Tuning a helical minibinder against a Streptomyces DUF3168 protein

The starting design is a 94-residue minibinder that lays its first two helices and the loop between them across strands and loops of a Streptomyces DUF3168 domain-containing protein. All structures and binding outcomes here come from computer prediction, not from an assay.

Target: MRPVVRFPDVEALTLAHLRKVIPGFQGGPDVPQDLASRLPFTTVERNGGVTRWPALDQAVLALYVYGADRATAHDRLQEVLAHLHAMPGSAPLVSRTYTIAGAQFTPDPLTDGPRWYASVGVAVRPEKGIG

Starting binder: SDDEILDILIDDFLENSSKPKAEFSDDFIIVILLYVIEFLKKMKKKKKKGKITKADKKRLKQIPILLIRIDKYLINKKIDKEKILKRLIEQINQ

On helix 1, Ile5, Ile8 and Leu9 rest against the target's Arg52, Ala55, Leu56 and Arg96, while Asp12 hydrogen-bonds to its Ser95 and forms a salt bridge with its Arg125. That arginine also meets the binder's Glu23, Phe24 and Phe28. Helix 2 covers the target's Pro3, Pro54 and Ala55. Each mutant is built on the baseline, meaning the best design so far, and compared with it.

The first mutant, A22D with I30A, seems to hurt predicted binding. Where Ala22 only grazed the target, Asp22 bonds to the backbone of its Gly89 and pairs with its Arg125. However, the binder's Glu23 loses its hold on the target's Pro92, and Ala30 gives up a faint touch on Pro3. The new bonds may come at the expense of the loop's fit.

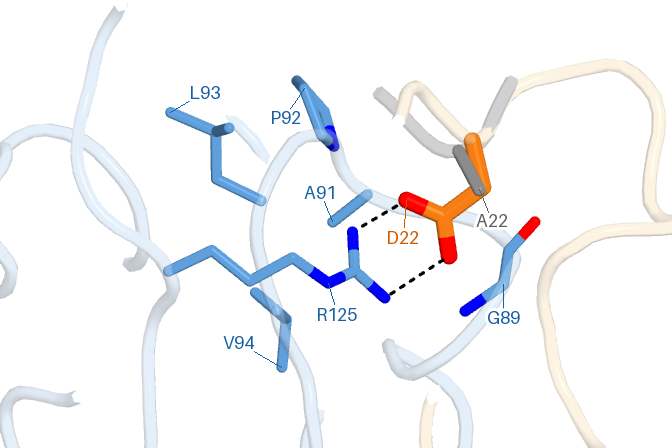
A22D near the target's Gly89, Pro92 and Arg125, with the old side chain gray, the new one orange and target residues blue. In every panel, a dashed line is a polar contact in that particular model; the text follows the consensus of the predictions, so the two can differ.

With D12N and E23D, the binder is predicted to bind far more weakly than the baseline. No reliable pose emerges, so there are no new contacts to read. Asn12 lacks the charge that paired with the target's Arg125, and Asp23 shortens a residue that lay against its Pro92. Either could be responsible.

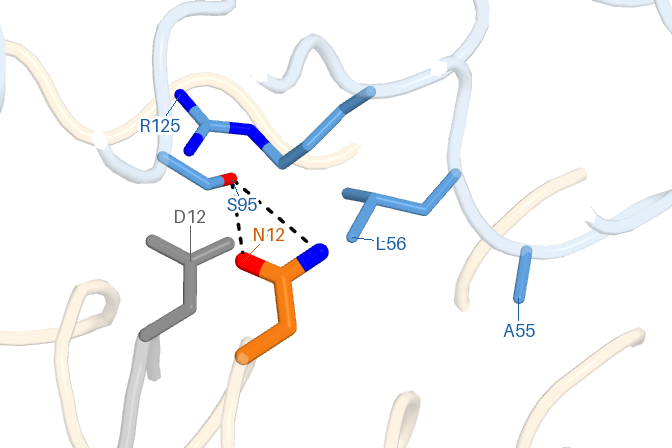
D12N beside the target's Ala55, Leu56, Ser95 and Arg125.

The F24D, I30Y mutant seems to bind much less strongly in the model. Asp24 trades the ring's packing on the target's Arg125 for a salt bridge, Tyr30 finds no lasting contact, and Glu23 loses its backbone bonds to the target's Pro92 and Arg125. An arginine offers a flat face and a greasy stem as well as a charge, and covering those may matter more here.

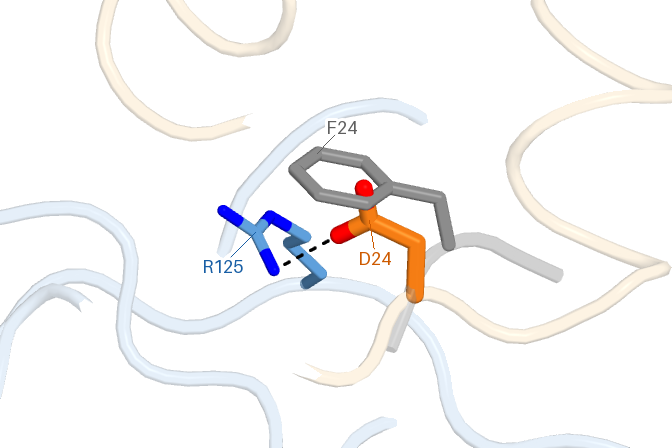
F24D next to the target's Arg125.

D11E with A22T produces tighter predicted binding, and both are carried forward. Asp11 had no consistent partner, whereas the longer Glu11 reaches the target's Arg96 for a salt bridge. Thr22 touches as lightly as alanine did. The binder's Ser25 also gains a bond to the target's Pro126 backbone, though Ile8 leaves Arg96. The added charge pair is a plausible cause, but it is not tested alone.

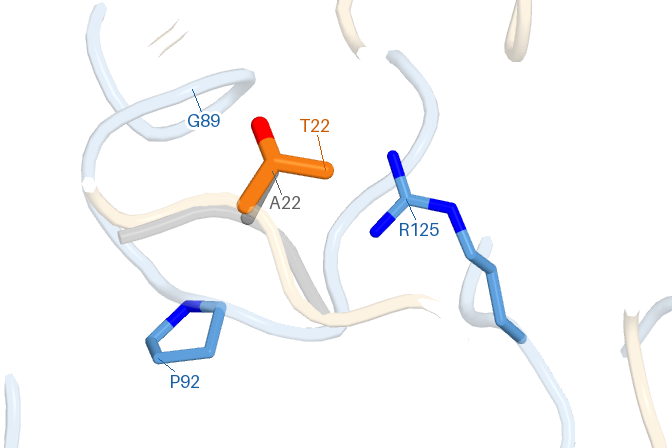
A22T near the target's Gly89, Pro92 and Arg125.

Swapping in D12E and Q94W leaves a much weaker predicted binder. Glu12 keeps the hydrogen bond to the target's Ser95 and the salt bridge to its Arg125, but no longer packs on the serine. The binder's Asn16 and Ser25 lose their bonds to the target backbone, and Trp94 loses the glutamine's slight contact with the target's Met1.

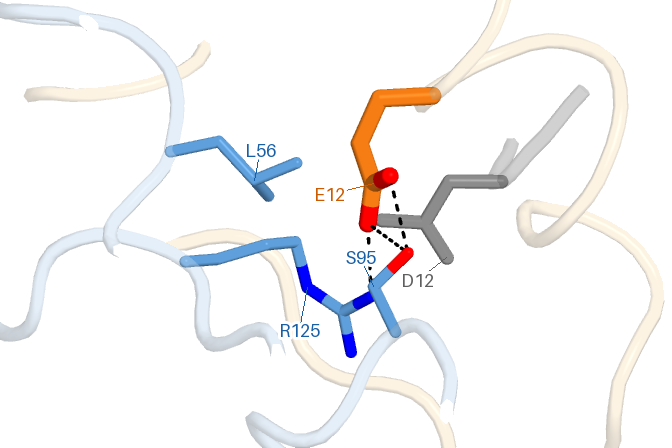
D12E with the target's Leu56, Ser95 and Arg125.

Pairing I5V with D12E also seems to hurt modelled binding badly. The smaller Val5 no longer packs on the target's Arg52, and Glu12 behaves as before, with the same bonds lost at Asn16 and Ser25. Since both mutants share D12E, I suspect its extra methylene nudges helix 1 out of place even though the charge is conserved.

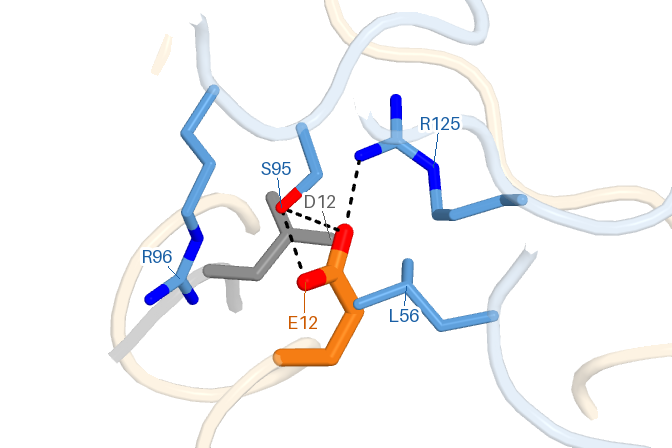
D12E among the target's Leu56, Ser95, Arg96 and Arg125.

The mutant with T22Y, E23V and S25V is computed to bind far more weakly. Tyr22 makes new hydrogen bonds to the backbone of the target's Met87, Pro88, Gly89 and Val94. Meanwhile Val23 loses the backbone bonds to the target's Pro92 and Arg125, and Val25 loses the bond to Pro126. Side chains can evidently alter where a backbone lies, and the tyrosine's gains apparently do not compensate.

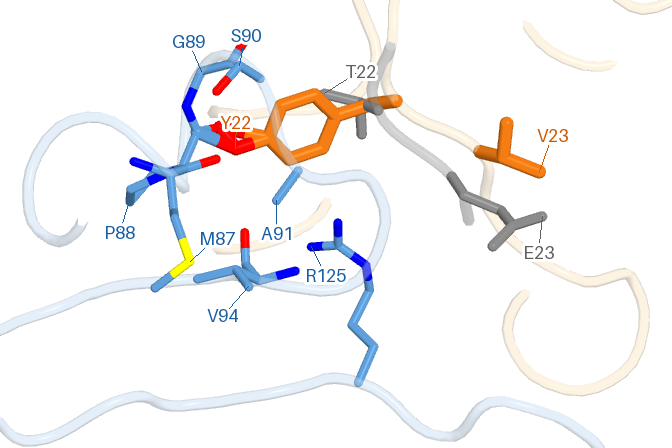
T22Y and E23V by the target's Met87 to Ala91, Val94 and Arg125.

The S25P, F28L mutant appears to bind more strongly in the model and becomes the baseline. Pro25 exchanges the serine's hydrogen bond for packing on the target's Leu93 and Glu127, while Leu28 covers its Arg125 and Pro126 as the phenylalanine did. The binder's Tyr35 shifts from the target's Ala55 to Pro54. Proline may also stiffen the approach to helix 2, though the two mutations cannot be separated.

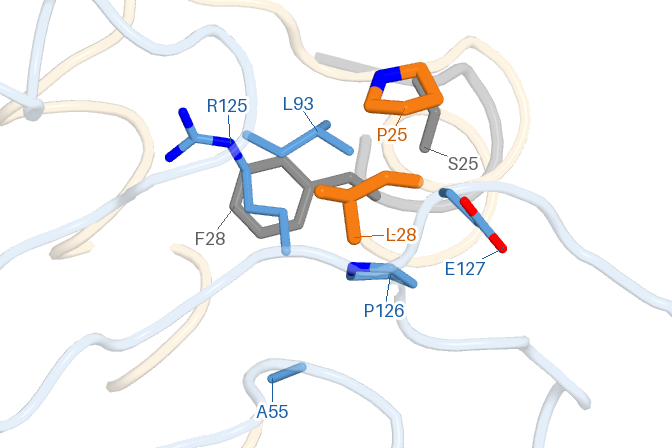
F28L and S25P against the target's Ala55, Leu93, Arg125, Pro126 and Glu127.

L9F with K21N gives roughly equivalent predicted binding, so neither is kept at this point. Phe9 adds the target's Pro54 to the existing contact with Ala55. Asn21 still rests on the target's Ser90 and removes a close approach of like charges with the binder's own Lys20. These sensible-looking changes yield no net gain.

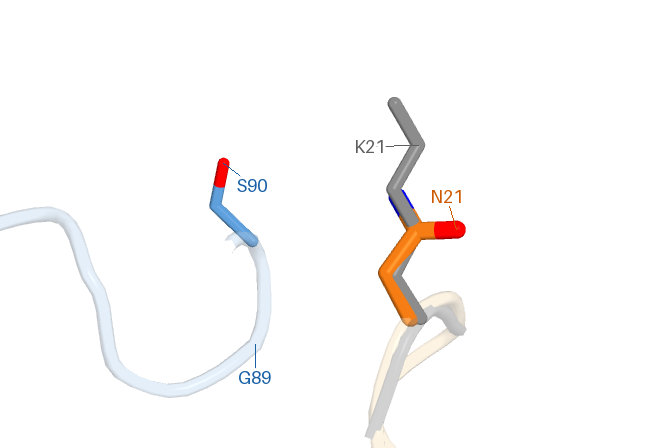
K21N beside the target's Gly89 and Ser90.

Introducing F24G and Y35M leaves a far weaker predicted binder, with no dependable pose. The baseline has rings on the target's Arg125 and Pro54, and this mutant removes both. Glycine also makes the loop more flexible, which could compound the loss.

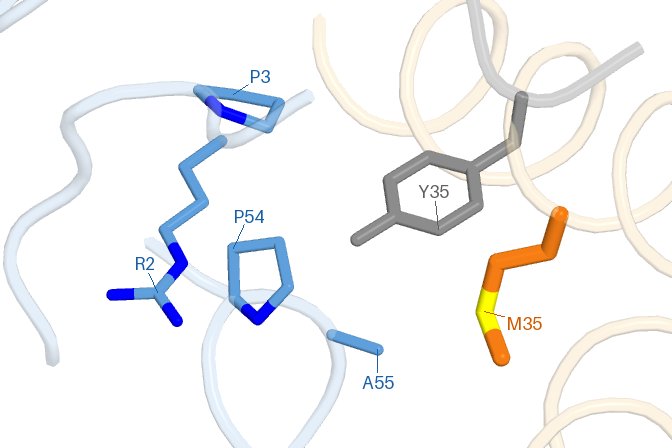
Y35M near the target's Arg2, Pro3, Pro54 and Ala55.

Combining K21N, K47E and Q91Y seems to help predicted binding, and all three join the baseline. Gln91 bonded to the backbone of the target's Gly131, whereas Tyr91 lies across its Met1, Arg2 and Pro3. The binder's Asp27, Ile30 and Leu34 gain packing on that same N-terminal stretch. Asn21 again relieves the lysine crowding, and position 47 has no steady contact either way. Better coverage of the N-terminus is my likeliest explanation, although no mutant isolates it.

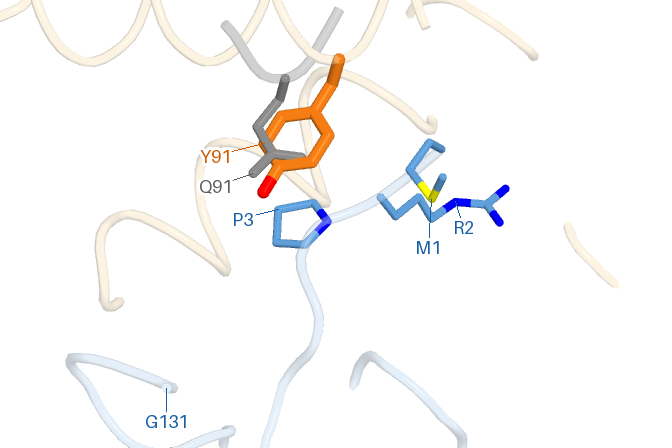
Q91Y with the target's Met1, Arg2, Pro3 and Gly131.

With K19P, D27E and Y91R, the binder is expected to bind much more weakly. Pro19 loses the lysine's contact with the target's Gly89, Glu27 leaves Pro3 and just brushes Val5, and Arg91 abandons the N-terminus. A positive side chain is probably a poor match beside the target's Arg2, which also loses its salt bridge with the binder's Asp2.

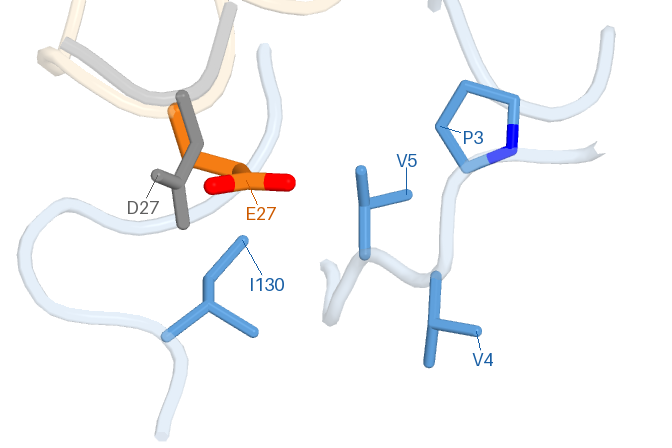
D27E near the target's Pro3, Val4, Val5 and Ile130.

The F24L, Y35W mutant seems to bind far less strongly, and the prediction cannot place it with confidence. Leucine lacks the flat ring that lay on the target's Arg125, and tryptophan may be too bulky where tyrosine met its Arg2 and Pro54. Staying hydrophobic is apparently not enough at one or both positions.

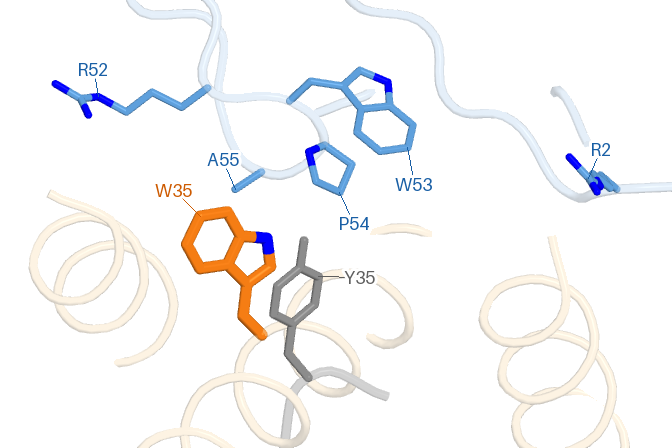
Y35W by the target's Arg2 and Arg52 to Ala55.

N21F with V31I produces looser predicted binding. Phe21 still meets the target's Ser90, and Ile31 still meets its Pro3 and Pro54, so the extra bulk finds no new partners. On helix 1, Glu4 loses a salt bridge to the target's Arg52 and Ile8 leaves Ala55, perhaps because the binder shifts a little.

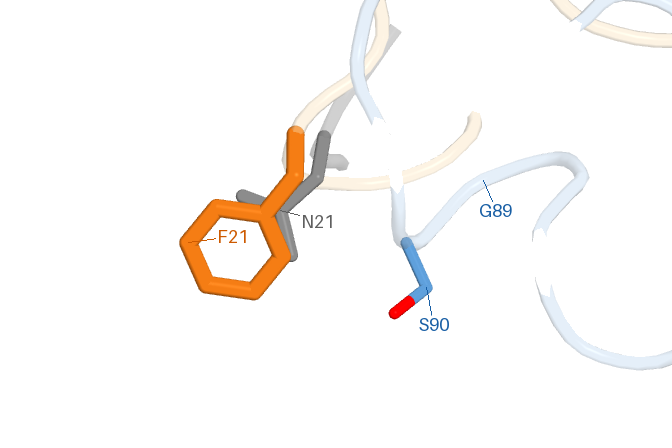
N21F beside the target's Gly89 and Ser90.

Substituting I5M and I30M leaves a much weaker binder by prediction. Both methionines keep the old contacts, and Met5 adds the target's Ala55. Yet Ile8 comes off the target's Ala55 and Leu56, and Glu4 again loses Arg52. Flexible methionine may seat the helices less well than branched isoleucine.

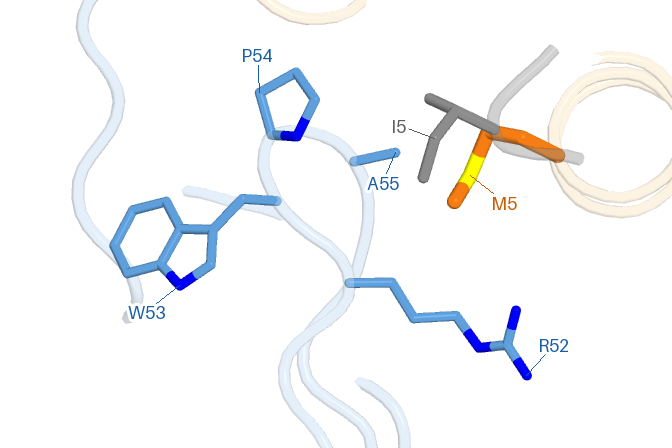
I5M against the target's Arg52, Trp53, Pro54 and Ala55.

K19D with P25L seems to hurt computed binding severely. Asp19 keeps the contact with the target's Gly89, while Leu25 leaves its Leu93 and lies along Pro126, Glu127 and Lys128. The binder's Ile8 and Leu34 each lose a contact. Those changes hardly explain so large a drop, though the lost rigidity of proline or the reversed charge could contribute.

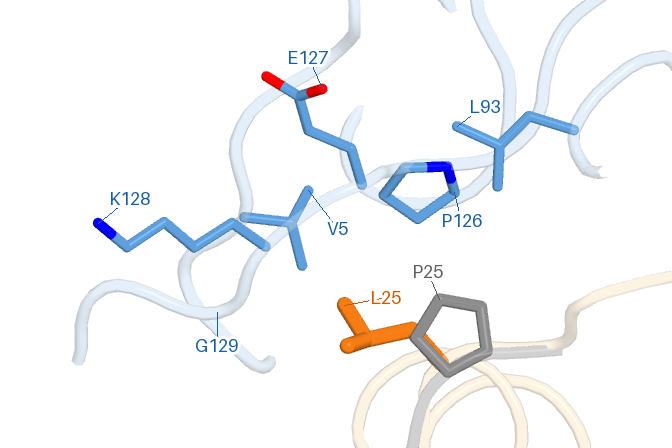
P25L among the target's Val5, Leu93 and Pro126 to Gly129.

The best design overall carries D11E, K21N, A22T, S25P, F28L, K47E and Q91Y. It has a confidently modelled interface and is predicted to bind far better than the start.

Final binder: SDDEILDILIEDFLENSSKPNTEFPDDLIIVILLYVIEFLKKMKKKEKKGKITKADKKRLKQIPILLIRIDKYLINKKIDKEKILKRLIEYINQ

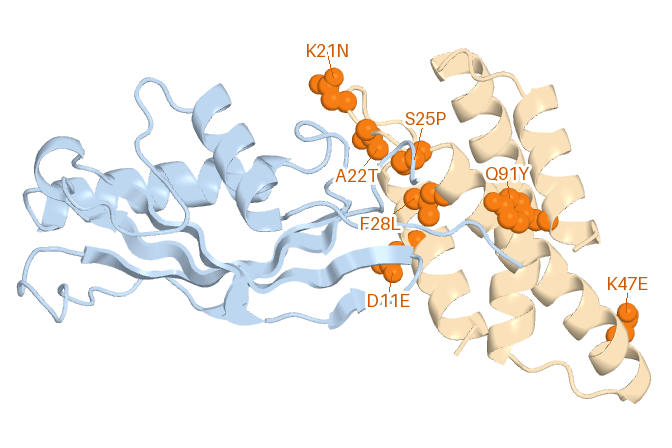
The final complex, with the target pale blue, the binder pale orange and side chains that differ from the start as orange spheres.

The predictions favor a binder that surrounds the target's Arg125, with a short acid at binder position 12, a phenylalanine at 24, a leucine at 28, and Glu23 lying against Pro92 with its backbone bonds intact. Proline at 25 suits the target's Leu93 and Glu127. Along helix 1, they favor isoleucines at 5 and 8 on the patch formed by the target's Arg52, Ala55 and Leu56, flanked by acids that reach its Arg2, Arg52 and Arg96. The binder's Ile30, Val31, Leu34, Tyr35 and Tyr91 supply nonpolar and aromatic cover for the target's N-terminus and Pro54.

Since the mutations all come in groups, these preferences are inferences. The predictions argue against lengthening or neutralizing Asp12, replacing Phe24, putting a positive charge at 91, and adding bulk or hydrogen bonds that displace the existing contacts of the loop and helix 1.